An arginine sits on a strand of this target, on the same face as several glutamates and a run of small or oily side chains. The target is a YchJ-like middle NTF2-like domain-containing protein from an unclassified Synechococcus, possibly just one domain of it.

Target sequence: MHWATTRAETAEQLMRSRYTAFVLGDVDYLIATHLDPEAPLERRRRELRNSCRKTRWLGLEIEAVEAGGIQDVEGTVTFKASFSEGGHRHSLQEVSLFERRSRDLNGEWVYLRALALTQ

The starting design is a 65-residue minibinder that lays two helices across that face.

Starting sequence: SAEIAELLRDAGRLTKRYFRRFGKAIKKGDVAAFKKALKEFNVTMKLVGQTYKRLVKEALEAANN

Predicted starting complex, target first:
Amino acid sequence: MHWATTRAETAEQLMRSRYTAFVLGDVDYLIATHLDPEAPLERRRRELRNSCRKTRWLGLEIEAVEAGGIQDVEGTVTFKASFSEGGHRHSLQEVSLFERRSRDLNGEWVYLRALALTQ
Amino acid sequence: SAEIAELLRDAGRLTKRYFRRFGKAIKKGDVAAFKKALKEFNVTMKLVGQTYKRLVKEALEAANN
Repeated sequence: MHWATTRAETAEQLMRSRYTAFVLGDVDYLIATHLDPEAPLERRRRELRNSCRKTRWLGLEIEAVEAGGIQDVEGTVTFKASFSEGGHRHSLQEVSLFERRSRDLNGEWVYLRALALTQ
Repeated sequence: SAEIAELLRDAGRLTKRYFRRFGKAIKKGDVAAFKKALKEFNVTMKLVGQTYKRLVKEALEAANN
């Protein structure tokens, strides 16, 4: 049984669900929800599996949400995520871009790319 | 570089959205909405600025090697 039983209605919901997928190591969910046409599937899968194996997520704080609502086709989420790697604590801060597929109100939300990223 | 150009385009669109949000809050006299939007804008643009500085530094380092 898949832990994600309903589709995200907003960009924030999608972002939070992707955080959960990173915690659970659900690589297929991360691939399915990321619009990344340039990377071969097997490379994306391997890299995500390695990343999820090395990283222990400690918490998530949403700092801003712009657009990305039920009636929107794009939106951004600014967040800070804390994690442990190699016995050391780190944080990641990102401004993430989200879009509905085909920019259609009936399209599912997907992650597009990081607009801004600091670690 | 292509990464810097993309950052600037994305940041420009985002800034326009925040300015619309500021204007809407001002028109309504909604002080709480204005303060929330301003706090969110400030934290977001700080990250944009930090990312811009890093990309510029990386581009300059690549050009000098």

Every structure and outcome here is a computed prediction, unverified by experiment. Each candidate is built on the current lead and compared with it.

Is the L47Y candidate worse at binding than the starting design? No, it is predicted to be better. On the binder's second helix, Leu47 packs against target Gln93 and Val95. Tyrosine keeps both, reaches Thr78 and hydrogen-bonds to Glu63, which plausibly explains the gain. This becomes the current lead.

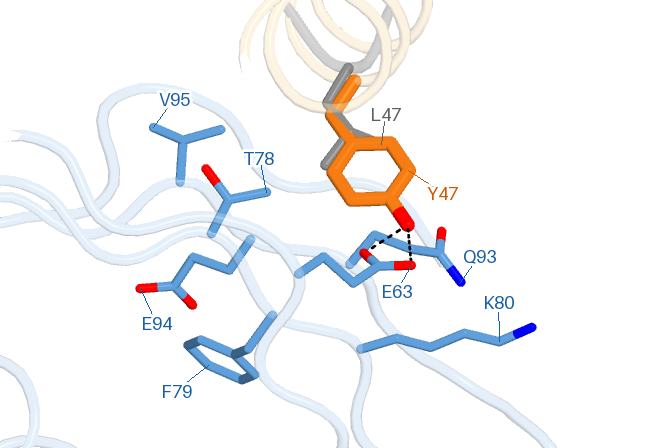
L47Y beside target Glu63, Thr78, Gln93 and Val95, with the old side chain gray, the new one orange and target residues blue. The close-ups each come from a single predicted structure, whose polar contacts are dashed; the description keeps to bonds found in a majority of the models.

On a budget that covers only improvements, does combining E6D, D10Q, R17Y and R21D qualify? It doesn't; predicted binding drops sharply, with no reliable pose. In the lead, these first-helix positions form salt bridges to target Arg113, Glu66 and Glu74. Disturbing them together probably costs too much charge pairing.

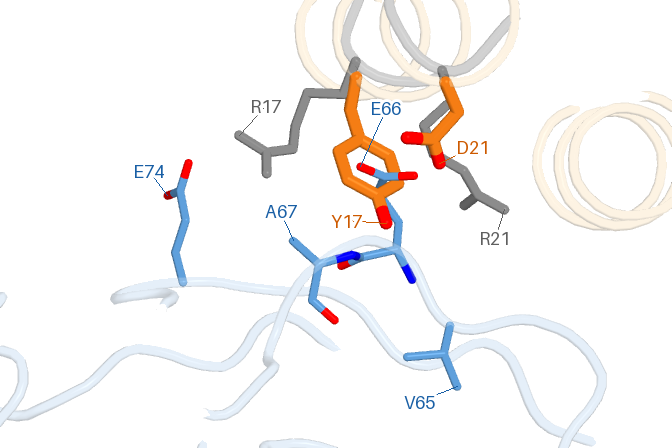
R17Y and R21D laid onto the earlier pose, near target Val65, Glu66 and Glu74.

Are E6D, Y18W, E40V and R54K tolerated together without loss of affinity? No, much of the predicted affinity is lost. The original residues touch target Arg113, Glu66, Ala64 and the Leu117 backbone, respectively. The candidate has no dependable placement, and no single change can be blamed.

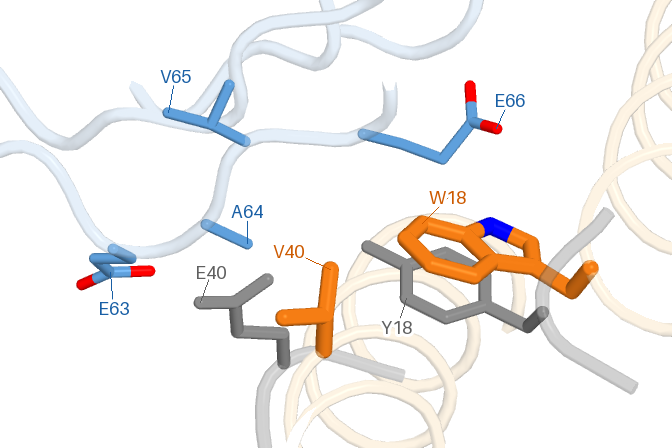
E40V and Y18W near target Ala64 and Glu66.

Might R21K be expected to bind more poorly? Yes, far poorer binding is expected. Binder Arg21 forms a salt bridge with target Glu66 and a hydrogen bond to the Val65 backbone, while lysine only grazes them. Positive charge alone seems insufficient without arginine's reach and forked tip.

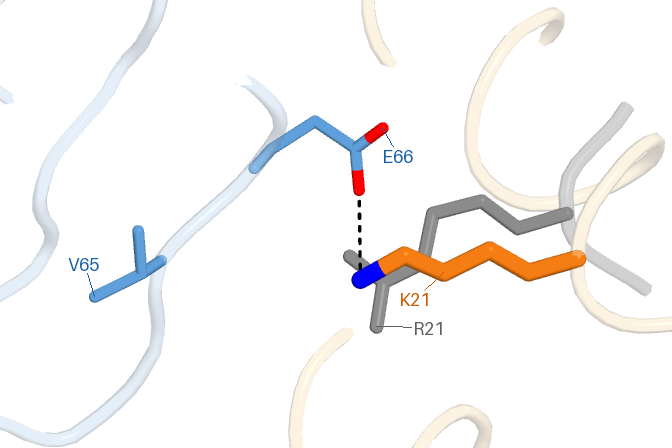
R21K beside target Val65 and Glu66.

How does E6L rate as a change to binding? Beneficial, most likely. On the first helix, leucine gives up glutamate's salt bridge to target Arg113 but still packs against it. An oily side chain may suit arginine's hydrocarbon stem, although binder Arg9 also comes near that like charge. The lead now carries L47Y and E6L.

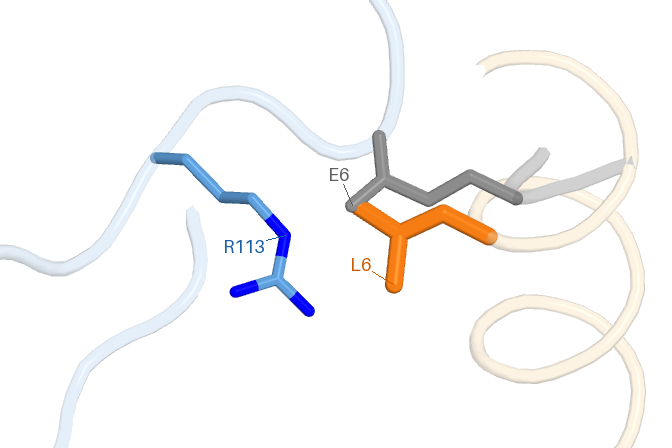
E6L beside target Arg113.

May I ask whether R20K loosens the binder's hold? No, the predicted hold is about the same. Neither side chain at this first-helix position makes lasting contact with the target, so the lead keeps Arg20.

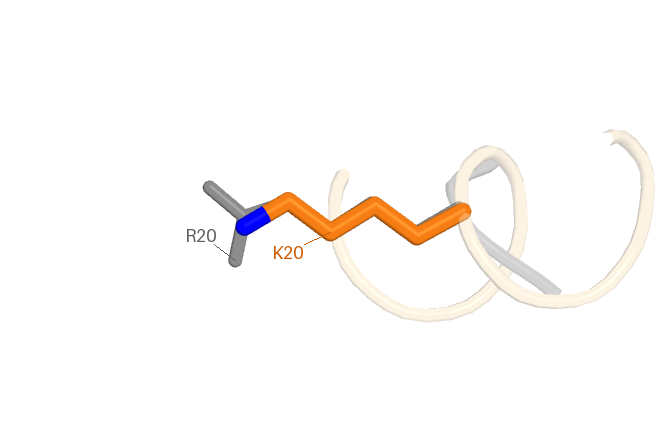
R20K, with no target residue close enough to draw.

Is Y47D worse at binding than the current lead? Yes, it is predicted to be far worse, with no trustworthy pose. Binder Tyr47 covers target Glu63, Thr78, Gln93 and Val95. Aspartate probably sacrifices that packing while bringing a negative charge toward Glu63.

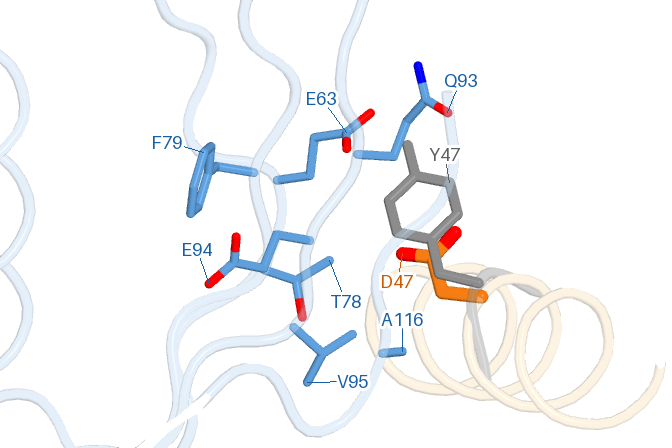
Y47D laid onto the earlier pose, near target Glu63, Thr78, Gln93 and Val95.

If I can afford only candidates that improve binding, does E40L qualify? It doesn't; computed binding falls steeply. On the second helix, glutamate and leucine both pack against target Ala64, so the contacts leave the loss unexplained.

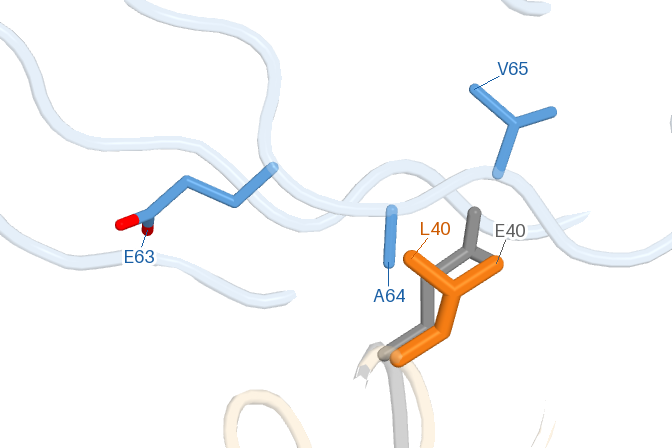
E40L beside target Glu63, Ala64 and Val65.

Is D10E tolerated without loss of affinity? No, the predicted loss is large, and the pose becomes uncertain. Binder Asp10 pairs with target Arg113 and packs against Leu115. Glutamate keeps the charge but adds a carbon, suggesting that the fit depends on length.

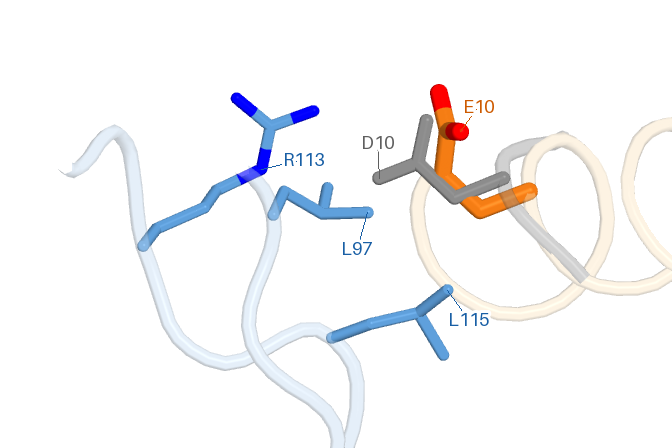
D10E laid onto the earlier pose, near target Leu97, Arg113 and Leu115.

Might a candidate with L6K, D10G, R21L and T51I bind more poorly? Yes, it is expected to bind much more poorly. The original residues engage target Arg113, Leu115, Glu66, Ala116 and Leu117. The binder now adopts a different pose, with its Lys6 against target Gly25, Cys52 and Thr55, and its Ile51 against Leu24 and Asp26. These new contacts apparently cannot replace the old ones.

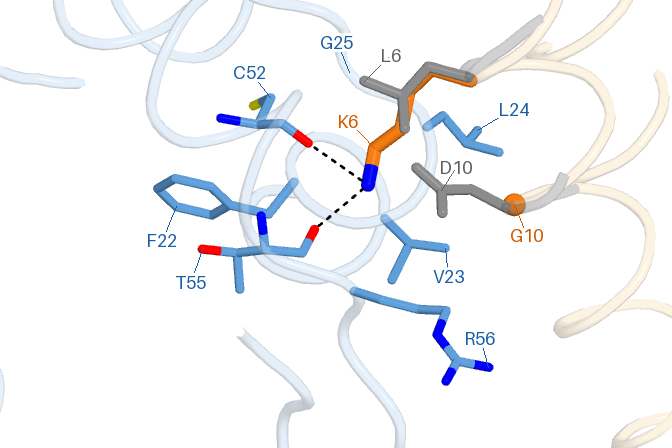
L6K and D10G, with the old binder laid onto the new pose, near target Val23, Leu24, Gly25, Cys52 and Thr55.

How does E40I rate as a change to binding? Very harmful, most likely. Isoleucine still touches target Ala64, but binder Arg17 loses its salt bridge to target Glu66. Since leucine also fares badly, this position may prefer glutamate to an oily side chain.

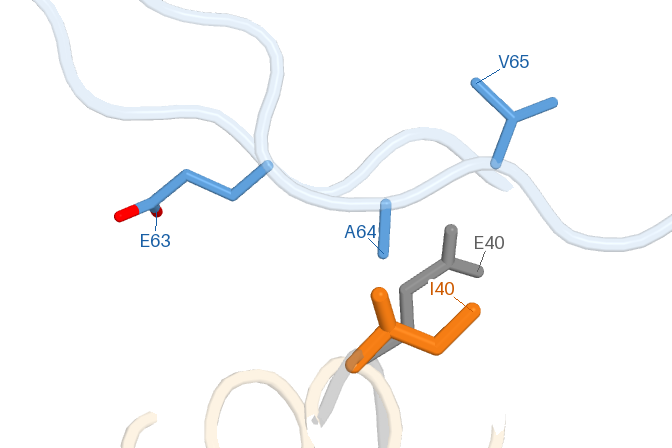
E40I beside target Glu63, Ala64 and Val65.

Do R21Y, K27E, K35D and Y47L together reduce the binder's hold? No, the predicted hold becomes firmer. Binder Tyr21 replaces a salt bridge to target Glu66 with a hydrogen bond and packing, while binder Arg17 gains packing against target Glu74. The restored Leu47 keeps target Gln93 and Val95 but gives up Glu63 and Thr78. Binder positions 27 and 35 make no steady contact before or after. No change can be credited alone, and all four pass into the current lead.

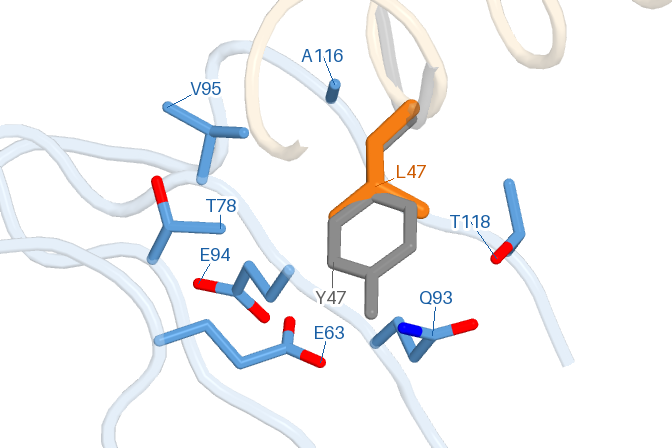
Y47L near target Glu63, Thr78, Gln93 and Val95.

Is Y18I worse at binding than the current lead? Yes, far worse in the prediction. On the first helix, Tyr18 rests against target Glu66, which the shorter isoleucine scarcely reaches. Binder Arg54 also loses its hydrogen bond to the target's Leu117 backbone, hinting that the ring helps seat the whole binder.

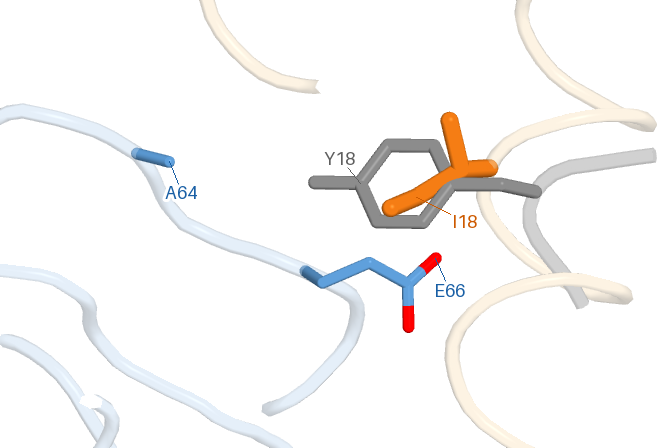
Y18I beside target Ala64 and Glu66.

With a budget only for gains, does combining L14K, Y18L, E40D and V43D qualify? It doesn't; predicted binding plunges, and no convincing pose emerges. Binder Leu14 and Tyr18 pack on target Glu66, Glu40 on Ala64, and Val43 on Glu63. Lost packing and an aspartate facing Glu63 could both contribute.

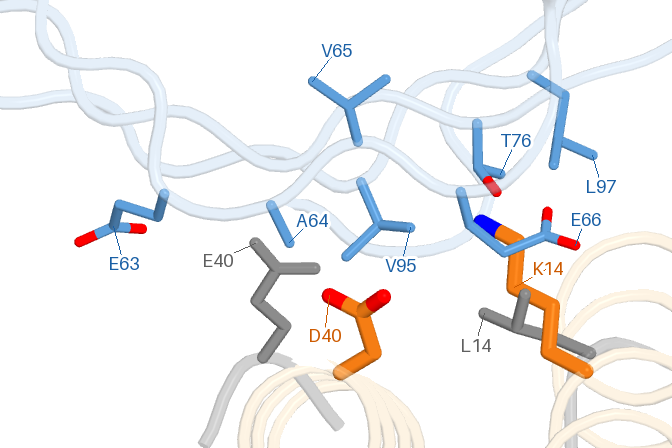
L14K and E40D laid onto the earlier pose, near target Glu63, Ala64 and Glu66.

Is E40I tolerated without loss of affinity now that the lead has changed? No, predicted affinity falls again, though less severely. The contact with target Ala64 survives, but binder Val43 slips away from target Glu63.

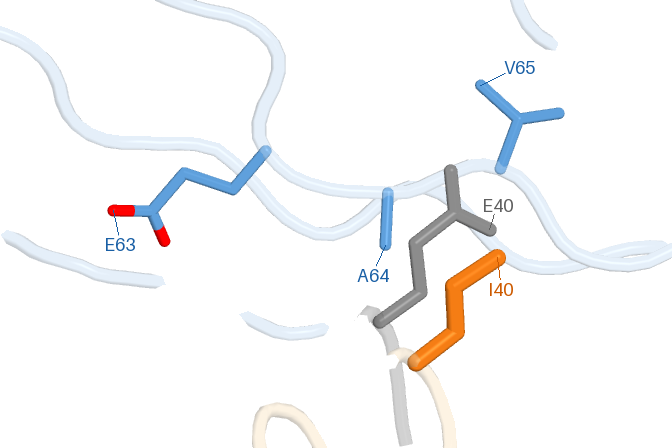
E40I in the newer background, beside target Glu63, Ala64 and Val65.

Might D10T be expected to bind more poorly? Yes, much poorer binding is expected, with no settled pose. Binder Asp10 now packs against target Leu97 and Leu115 while pairing with Arg113. Threonine is similar in size but neutral, so together with D10E this suggests that both charge and shape matter.

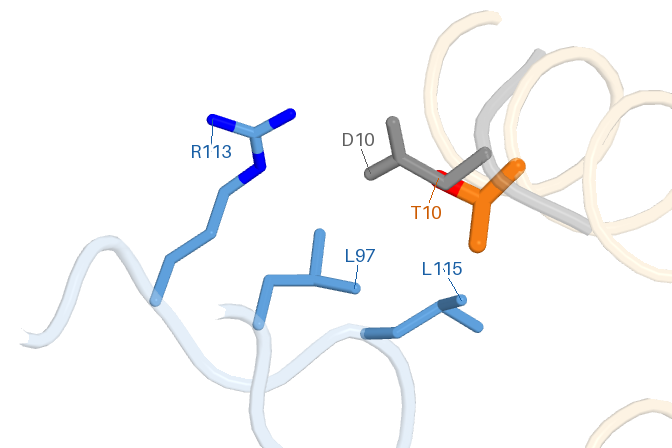
D10T laid onto the earlier pose, near target Leu97, Arg113 and Leu115.

How do L6Y, D10Y, R13F and T44F rate together for binding? Very harmful, most likely, and the pose cannot be trusted. Aromatic rings replace the binder's Leu6 packing and Asp10 salt bridge at target Arg113, its Arg13 salt bridge to Glu74, and its Thr44 hydrogen bond to Thr78. Crowding and lost polar pairing are both plausible causes.

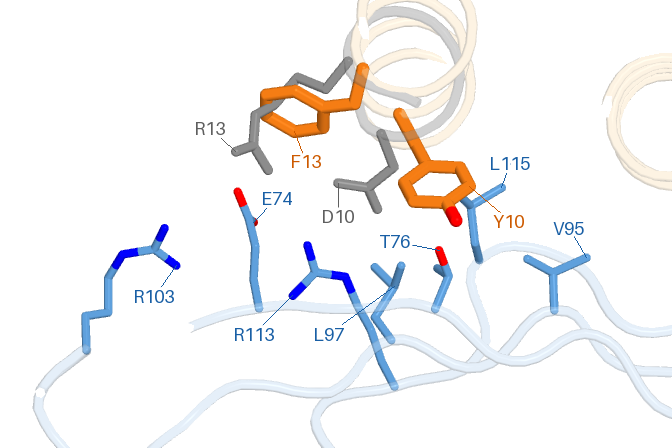
D10Y and R13F laid onto the earlier pose, near target Glu74, Leu97, Arg113 and Leu115.

The best design overall carries E6L, R21Y, K27E and K35D, with position 47 back at leucine. It is predicted to bind far better than the start, with a confidently modelled interface.

Final sequence: SAEIALLLRDAGRLTKRYFRYFGKAIEKGDVAAFDKALKEFNVTMKLVGQTYKRLVKEALEAANN

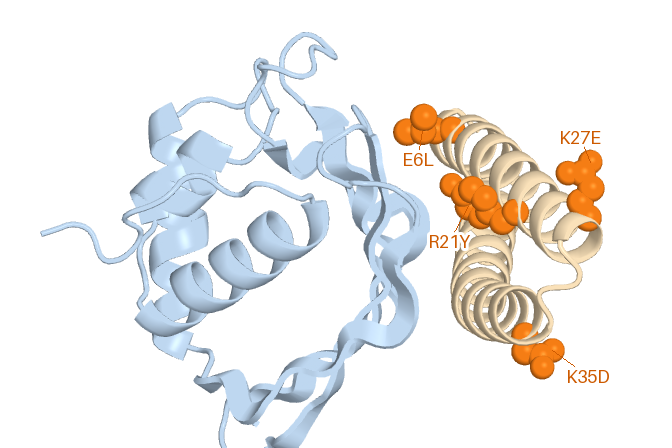
The final complex, with the target pale blue, the binder pale orange and side chains that differ from the start as orange spheres.

The predictions favor a first helix that meets target Arg113 with a short acid, Asp10, and an oily neighbor, Leu6. Binder Arg13 and Arg17 supply positive charge for target Glu74, while Leu14, Arg17, Tyr18 and Tyr21 gather around Glu66. Position 18 prefers tyrosine to isoleucine, and position 21 works with arginine or, in the final combination, tyrosine.

On the second helix, they favor keeping Glu40 by target Ala64, with leucine or tyrosine at position 47 over target Gln93 and Val95. Binder Thr44 hydrogen-bonds to target Thr78, and Thr51 and Arg54 to the Leu117 backbone, though none is tested alone. The predictions argue against glutamate or threonine at binder position 10, lysine at 21, leucine or isoleucine at 40, and aspartate at 47.